Mutating a minibinder against a thioesterase from Alteromonadales

The surface that the binder covers on this Alteromonadales thioesterase consists mainly of an exposed β-strand and the side of a neighboring helix. The binder, a 71-residue miniprotein, pairs its first strand with the target strand through backbone hydrogen bonds and rests its own helix against the target helix.

Target sequence: MSRLIEKIKPRFNDTDALAHINNTVIPVWCEAAREPIFEIFNPGMNIEQWNLIVAGYEVQLNAPSYFGREIRVETWVSKLGNASFEVSQALFQDDKQFALQKTTMVHFDYQANKSAPIPVAIRAQLQQLS

Starting binder sequence: GRRILLITIRVDNDYDDDGRVTITVTVTIRYVYEDDDDGRVREESATATLRNAKNQNDALDLMARLIRALQ

Here is the predicted structure of the unmutated complex.
Amino acid sequence: MSRLIEKIKPRFNDTDALAHINNTVIPVWCEAAREPIFEIFNPGMNIEQWNLIVAGYEVQLNAPSYFGREIRVETWVSKLGNASFEVSQALFQDDKQFALQKTTMVHFDYQANKSAPIPVAIRAQLQQLS
Amino acid sequence: GRRILLITIRVDNDYDDDGRVTITVTVTIRYVYEDDDDGRVREESATATLRNAKNQNDALDLMARLIRALQ
């Protein structure tokens, strides 16, 4: 089991006027941190072959976070179904978790407009991120 | 007063047959307070839901309204 790790330096626009991180940026950071998973499903990130949708997400805000400090995002697969999977992402500042996002992703056939089973080879890669 | 323990923001995307998405935002705040009658610390949750949200700013607005209602 391993987690993907991304480090983020908050930009000035990521904060409010009181130097707190704007909580709406968390899903944006989490999406960027999921790109290695997008690459697993779509090597080369070809938009004509895009094959994932987001069914929804949930953000839990546990503590305040602050401008001027590096953010670490740890990403793992927390549930793995037939066509759907849950990506969990914990956000840290100074080694203290301040947020947790859980995103439900679905393998999706856009031409058929329906979900599709996760292929065995991709499932194996997702399991290594569990 | 009330002390906030956790804020949960949930966004659900519902896709129709044409690929259009309906976005629902639900904000739940878990908090504690001391009951005036018996002095016990109690934990409660408050939840607000917005259907047909336009974007994530609607989630912030909903959260802000709910926080103000608890104060």
């Amino acid at each position: 089991m391993s987690r993907l790790i991304e480090k983020i330096k908050p930009r000035f626009n990521d904060t409010d006027a009181l130097a707190h991180i704007n909580n709406t940026v968390i899903p944006v950071w989490c999406e960027a941190a999921r790109e290695p998973i997008f690459e697993i499903f779509n090597p080369g990130m070809n938009i004509e072959q895009w094959n994932l949708i987001v069914a929804g997400y949930e953000v839990q805000l546990n503590a305040p976070s602050y401008f001027g400090r590096e953010i670490r995002v740890e990403t793992w697969v927390s549930k793995l179904g037939n066509a759907s999977f849950e990506v969990s992402q914990a956000l840290f500042q100074d080694d203290k978790q301040f947020a947790l996002q859980k995103t439900t992703m679905v393998h999706f056939d856009y031409q058929a407009n329906k979900s599709a089973p996760i292929p065995v080879a991709i499932r194996a890669q997702l399991q290594q991120l569990s | 007063g009330r002390r906030i323990l956790l804020i949960t923001i949930r966004v659900d995307n519902d896709y129709d047959d044409d690929g259009r998405v309906t976005i629902t935002v639900t904000v739940t705040i878990r908090y504690v307070y001391e009951d005036d009658d018996d002095g016990r610390v109690r934990e409660e949750s408050a939840t607000a839901t917005l259907r047909n949200a336009k974007n994530q700013n609607d989630a912030l607005d909903l959260m802000a309204r709910l926080i103000r209602a608890l104060q």

All structures and effects on binding are computed estimates, untested by experiment. Each mutant is made from and compared with the parent, the best design up to that point. Residues belong to the binder unless marked as the target's.

1. I9R+N57S alters I9, whose backbone pairs with target V59, and N57, a helix residue with no lasting target contact. The predicted hold on the target is far looser, and the parent stays. The mutant cannot be placed reliably on the target, so its contacts are unknown. A long, charged arginine may be hard to accommodate beside the nonpolar target V59 and L61, although N57S could also contribute.

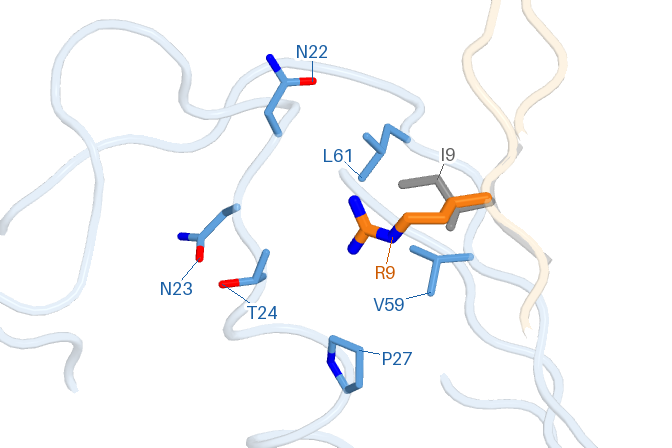
I9R near target T24, P27, V59 and L61, with the old side chain gray, the new one orange and target residues blue. Here and below, any dashes link polar atoms that lie close in one sampled model; the text counts only contacts that most of the models share.

2. L6Q+M63A replaces first-strand L6, which lies against target Q60 and N62, and helix residue M63, which grazes target N23. Predicted affinity improves over the parent, and both mutations are carried forward. Q6 still rests on target Q60 and now hydrogen-bonds to target N62, while A63 makes no persistent contact. An amide probably suits these polar neighbors better than leucine does, but this mutant cannot separate the two mutations.

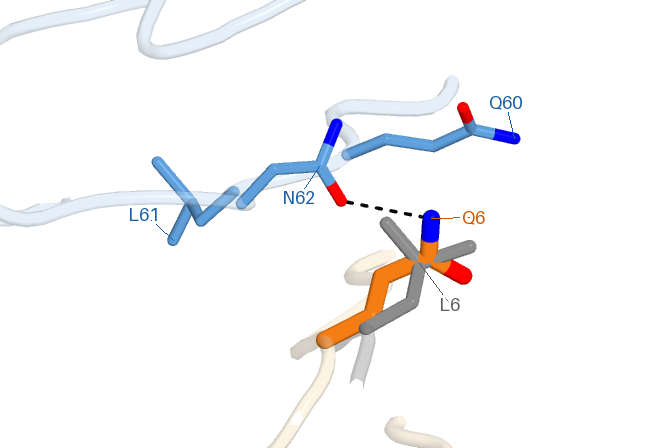
L6Q beside target Q60, L61 and N62.

3. A48G removes a methyl group from the third strand, at a position that does not engage the target. Modeled binding holds at about the same level, and the parent is kept. G48 makes no contact either, and any flexibility that glycine adds seems to matter little here.

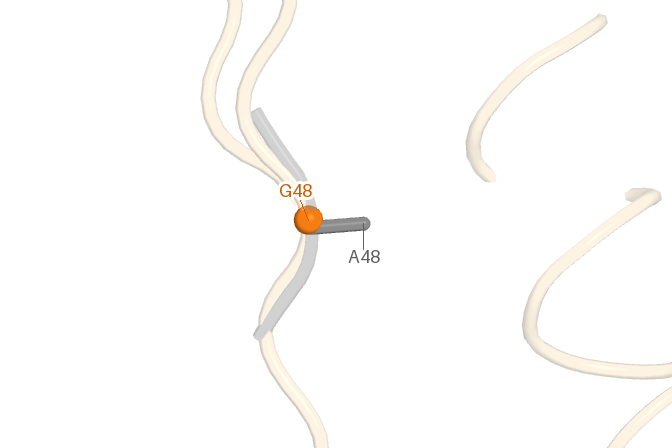
A48G, with no target residue near enough to be drawn.

4. T8N+R10W changes first-strand residues that meet target E58, T8 by packing and R10 through a salt bridge. The pair is predicted to make a far worse binder and is dropped. N8 still touches target E58, but W10 only brushes target A55 and G56, and the binder shifts. I7 and I9 lose their backbone bonds to target L61 and V59. Target L61 now pairs with L5 and packs against I4 in place of I7, while Q6 hydrogen-bonds to target E58. The strand appears to have slipped into a less favorable register.

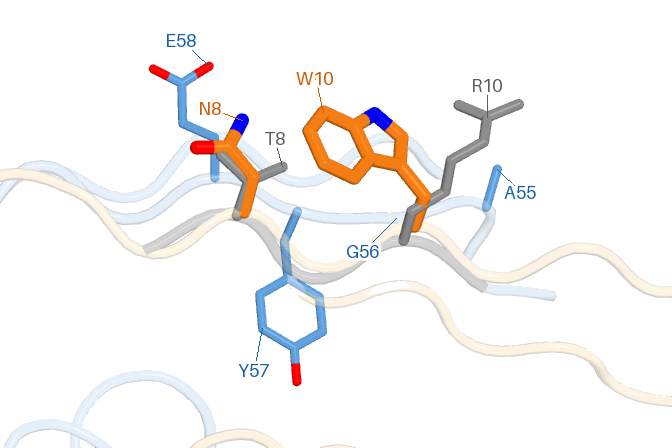
T8N+R10W along target A55 to E58, with the old binder laid onto the new pose.

5. V11Y+Q56F enlarges V11, which pairs with and packs against target Y57, and helix residue Q56, which skims target P27, V28 and Y57. Predicted affinity stays about the same, and neither mutation is kept. Y11 preserves the valine's contacts, and F56 settles against target T24, P27, Y57 and V59. Q6 adds a hydrogen bond to target Q60, and N57 and L60 reach target T24 and N23, respectively. However, R10 loses its salt bridge, which may offset the extra packing.

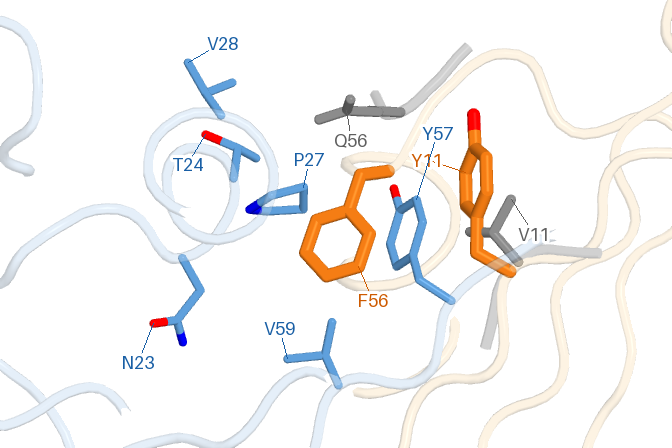
V11Y+Q56F among target T24, P27, V28, Y57 and V59.

6. D12Y+D18Q replaces first-strand D12, in light contact with target A55 and G56, and loop residue D18, at the fringe of target N113. The computed hold is neither clearly tighter nor looser, so the parent stands. Both new residues remain just as peripheral, and R10 gains packing against target E58. Neither negative charge appears essential.

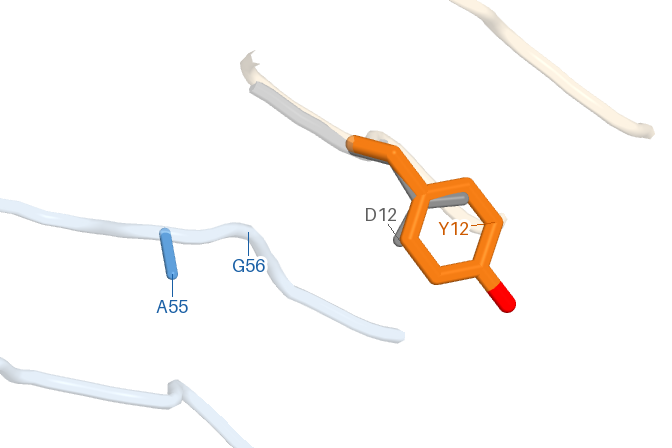
D12Y next to target A55 and G56.

7. V11Y+Y15V changes the valine on target Y57 together with Y15, a first-strand residue that leans on target I53 and hydrogen-bonds to the backbone of target V54. Expected affinity is greatly diminished versus the parent, and the mutant is set aside. Y11 keeps its contacts, but V15 no longer engages the target. The R10 salt bridge and the bond from the D17 backbone to target N113 also disappear. Since V11Y was tolerated alongside Q56F, the missing ring at position 15 is the likelier cause, though Q56F may have masked a cost of V11Y.

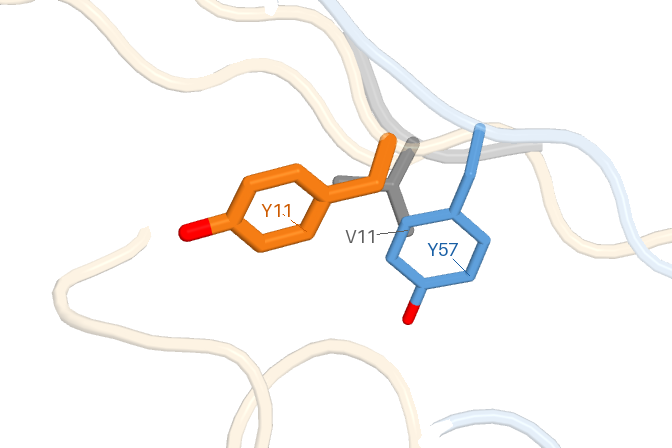
V11Y against target Y57.

8. Q6L+D12G removes the glutamine that contacts target Q60 and N62 and the aspartate that grazes target A55 and G56. Predicted binding worsens, and the parent remains. The binder sits differently, with L6 against target Q60, no bond to target N62, and G12 out of contact. Either the lost hydrogen bond or a strand loosened by glycine could be responsible.

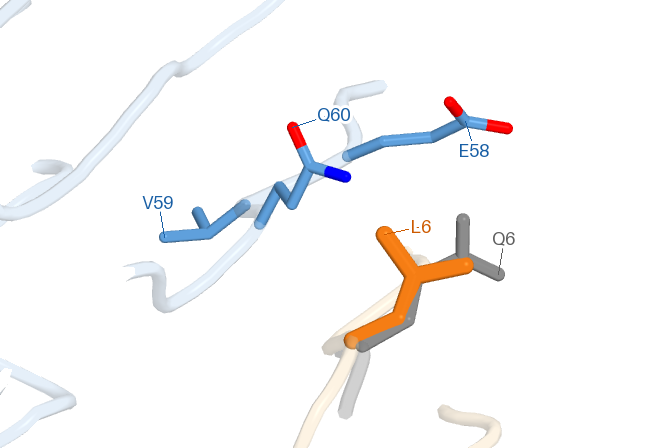
Q6L near target E58, V59 and Q60, with the old binder laid onto the new pose.

9. Q6F+D12Y puts aromatic rings at the same positions, replacing the hydrogen-bond partner of target N62 and the aspartate near target A55 and G56. This makes for a worse binder in the prediction, and it is not adopted. F6 lies on target Q60 without bonding to target N62, and Y12 stays marginal. D12Y was tolerated in mutant 6, which suggests that the cost lies in losing the amide at position 6.

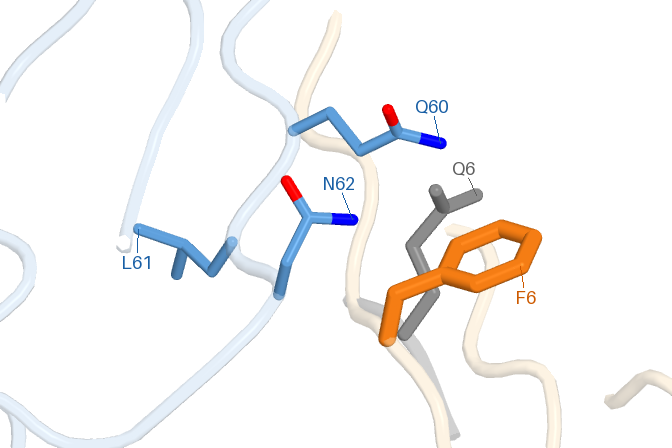
Q6F beside target Q60, L61 and N62.

10. V11T+D17H alters V11, on target Y57, and loop residue D17, whose backbone bonds to target N113. Predicted affinity goes down, leaving the parent in place. Those contacts survive, and T11 even adds a hydrogen bond to the backbone of target Y57, so the contacts do not explain the decline.

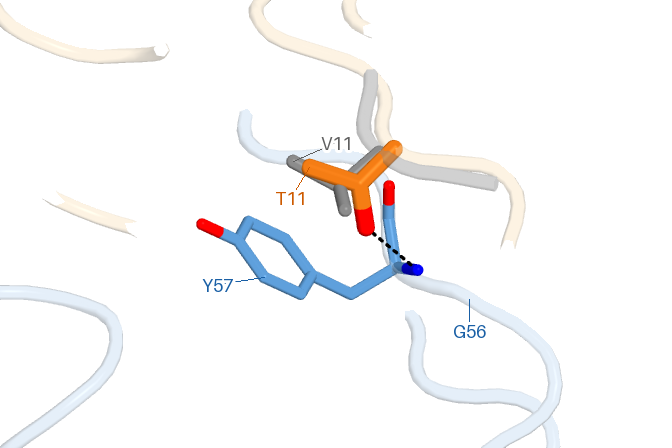
V11T next to target G56 and Y57.

11. I7T places a smaller, more polar residue where I7 pairs with the backbone of target L61 and packs against that residue. The predicted hold is far tighter, and this mutant becomes the parent. T7 keeps both interactions, I9 now packs against target L61, and L60 reaches target P27, although Y15 loses its bond to target V54. Threonine retains the β-branching that favors a strand, and its smaller size may let the nearby nonpolar side chains seat more closely.

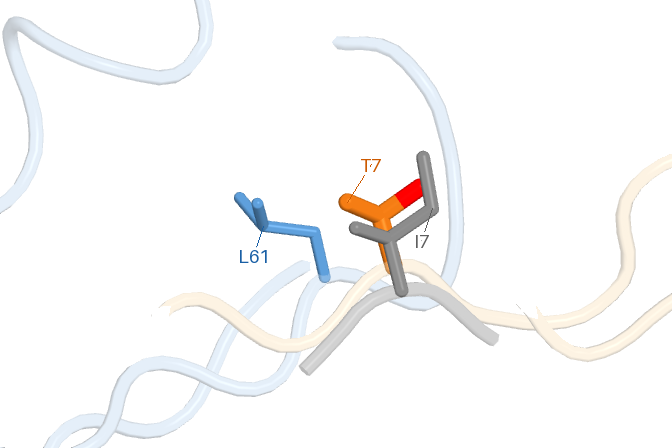
I7T against target L61.

12. V21L+S45T slightly enlarges residues in the second and third strands, neither of which engages the target. Computed affinity is diminished versus the parent, and both mutations are discarded. L21 and T45 also stay off the interface. The contacts offer no explanation, though an effect on the binder's own fold is possible.

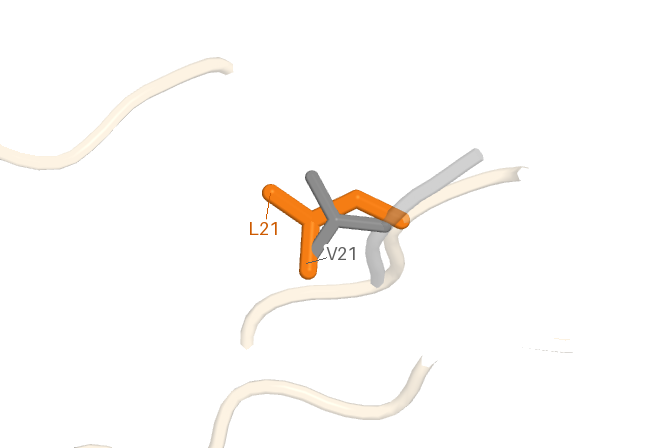
V21L, with no target residue close enough to appear.

13. D12E+D36E lengthens D12, which brushes target A55 and G56, and D36, a loop residue off the interface. Binding is predicted to worsen, and the parent is retained. E12 touches the same residues just as lightly, and E36 has no stable contact. With charge and contacts preserved, the cause is unclear.

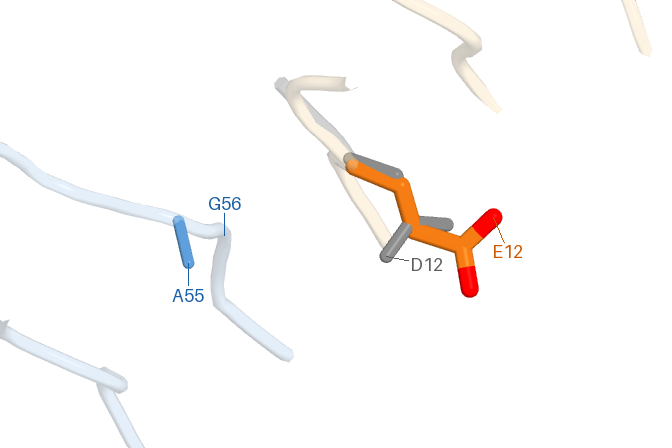
D12E near target A55 and G56.

14. D12E+V21L combines mutations at the aspartate bordering target A55 and G56 and at the noncontacting second-strand valine. The result is expected to be a worse binder and is not carried forward. Neither position changes its contacts, but I9 loses its packing on target L61 and R10 its salt bridge, which suggests an indirect disturbance of the paired strand. Each mutation has now appeared twice in poorer mutants, but neither has been tested alone.

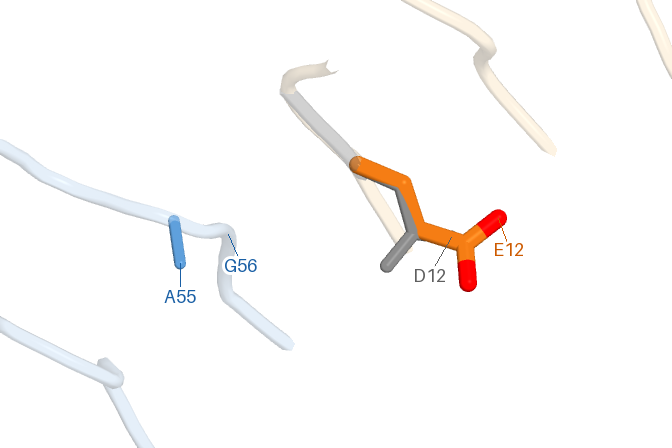
D12E alongside target A55 and G56.

15. D37G+I67E changes D37, a loop residue without a target partner, and helix residue I67, which just reaches target N23. Predicted affinity goes down sharply, and the parent stays. Neither new residue engages the target. The I9 and L60 packing gained with I7T is lost, while Y15 recovers its bond to target V54. A charge in place of isoleucine may unsettle the helix, although the loop glycine could share the blame.

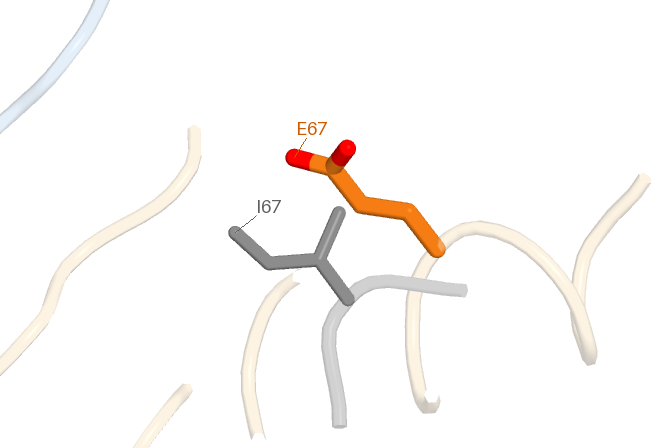
I67E, with the old binder laid onto the new pose and no target residue near enough to be drawn.

16. D14E+R51P alters first-strand D14 and third-strand R51, both without sustained target contact. The modeled hold is about as tight as before, and the parent is kept. E14 and P51 likewise make no contact. Proline often disrupts strands, but it seems to be tolerated in this pair.

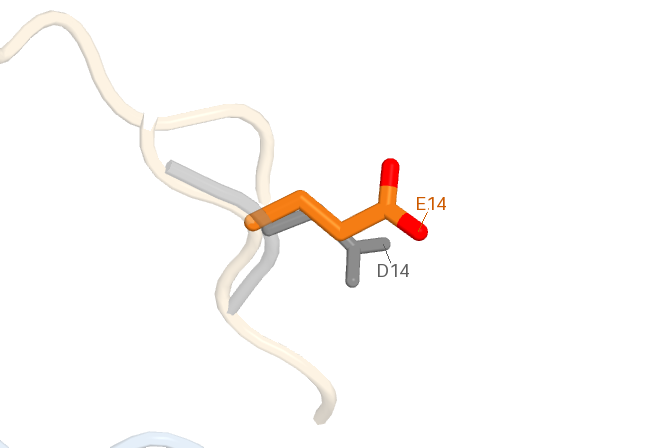
D14E, with no target residue within drawing range.

The best design overall is mutant 11, which carries L6Q+I7T+M63A. It is predicted to bind far better than the starting design, and its interface is modeled with confidence.

Final binder sequence: GRRILQTTIRVDNDYDDDGRVTITVTVTIRYVYEDDDDGRVREESATATLRNAKNQNDALDLAARLIRALQ

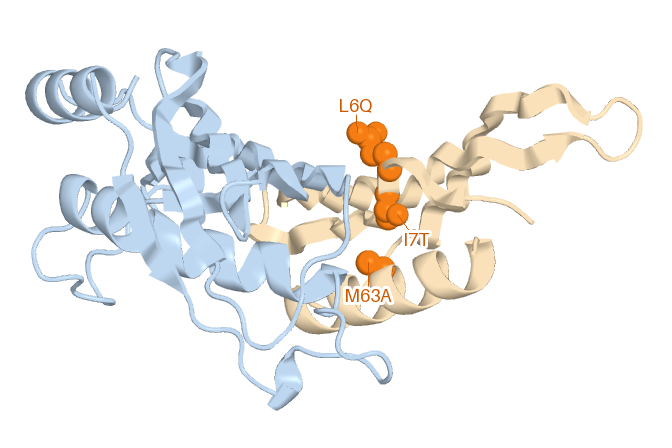
The whole final complex, with the target pale blue, the binder pale orange and the side chains of L6Q+I7T+M63A as orange spheres.

For this target, the predictions favor a binder strand held in register, with the backbones of positions 7, 9, 11 and 13 paired to target L61, V59, Y57 and A55. The clearest side-chain preference is for threonine over isoleucine at position 7. Position 6 appears to favor an amide that can hydrogen-bond to target N62. The favored interface also keeps nonpolar I9 and V11 against target L61 and Y57, T8 and positively charged R10 at target E58, and aromatic Y15 on target I53. L60 covers target T24 and P27, and the D17 backbone bonds to target N113.

The evidence on what to avoid comes from paired mutations and is less certain. The predictions disfavor a charge at position 9 or 67, a hydrophobic residue at 6, a small side chain at 15, and the T8N+R10W pair that shifts the register. Even the conservative D12E and V21L accompany weaker predicted binding, while added aromatic bulk at 11 and 56 brings no net gain.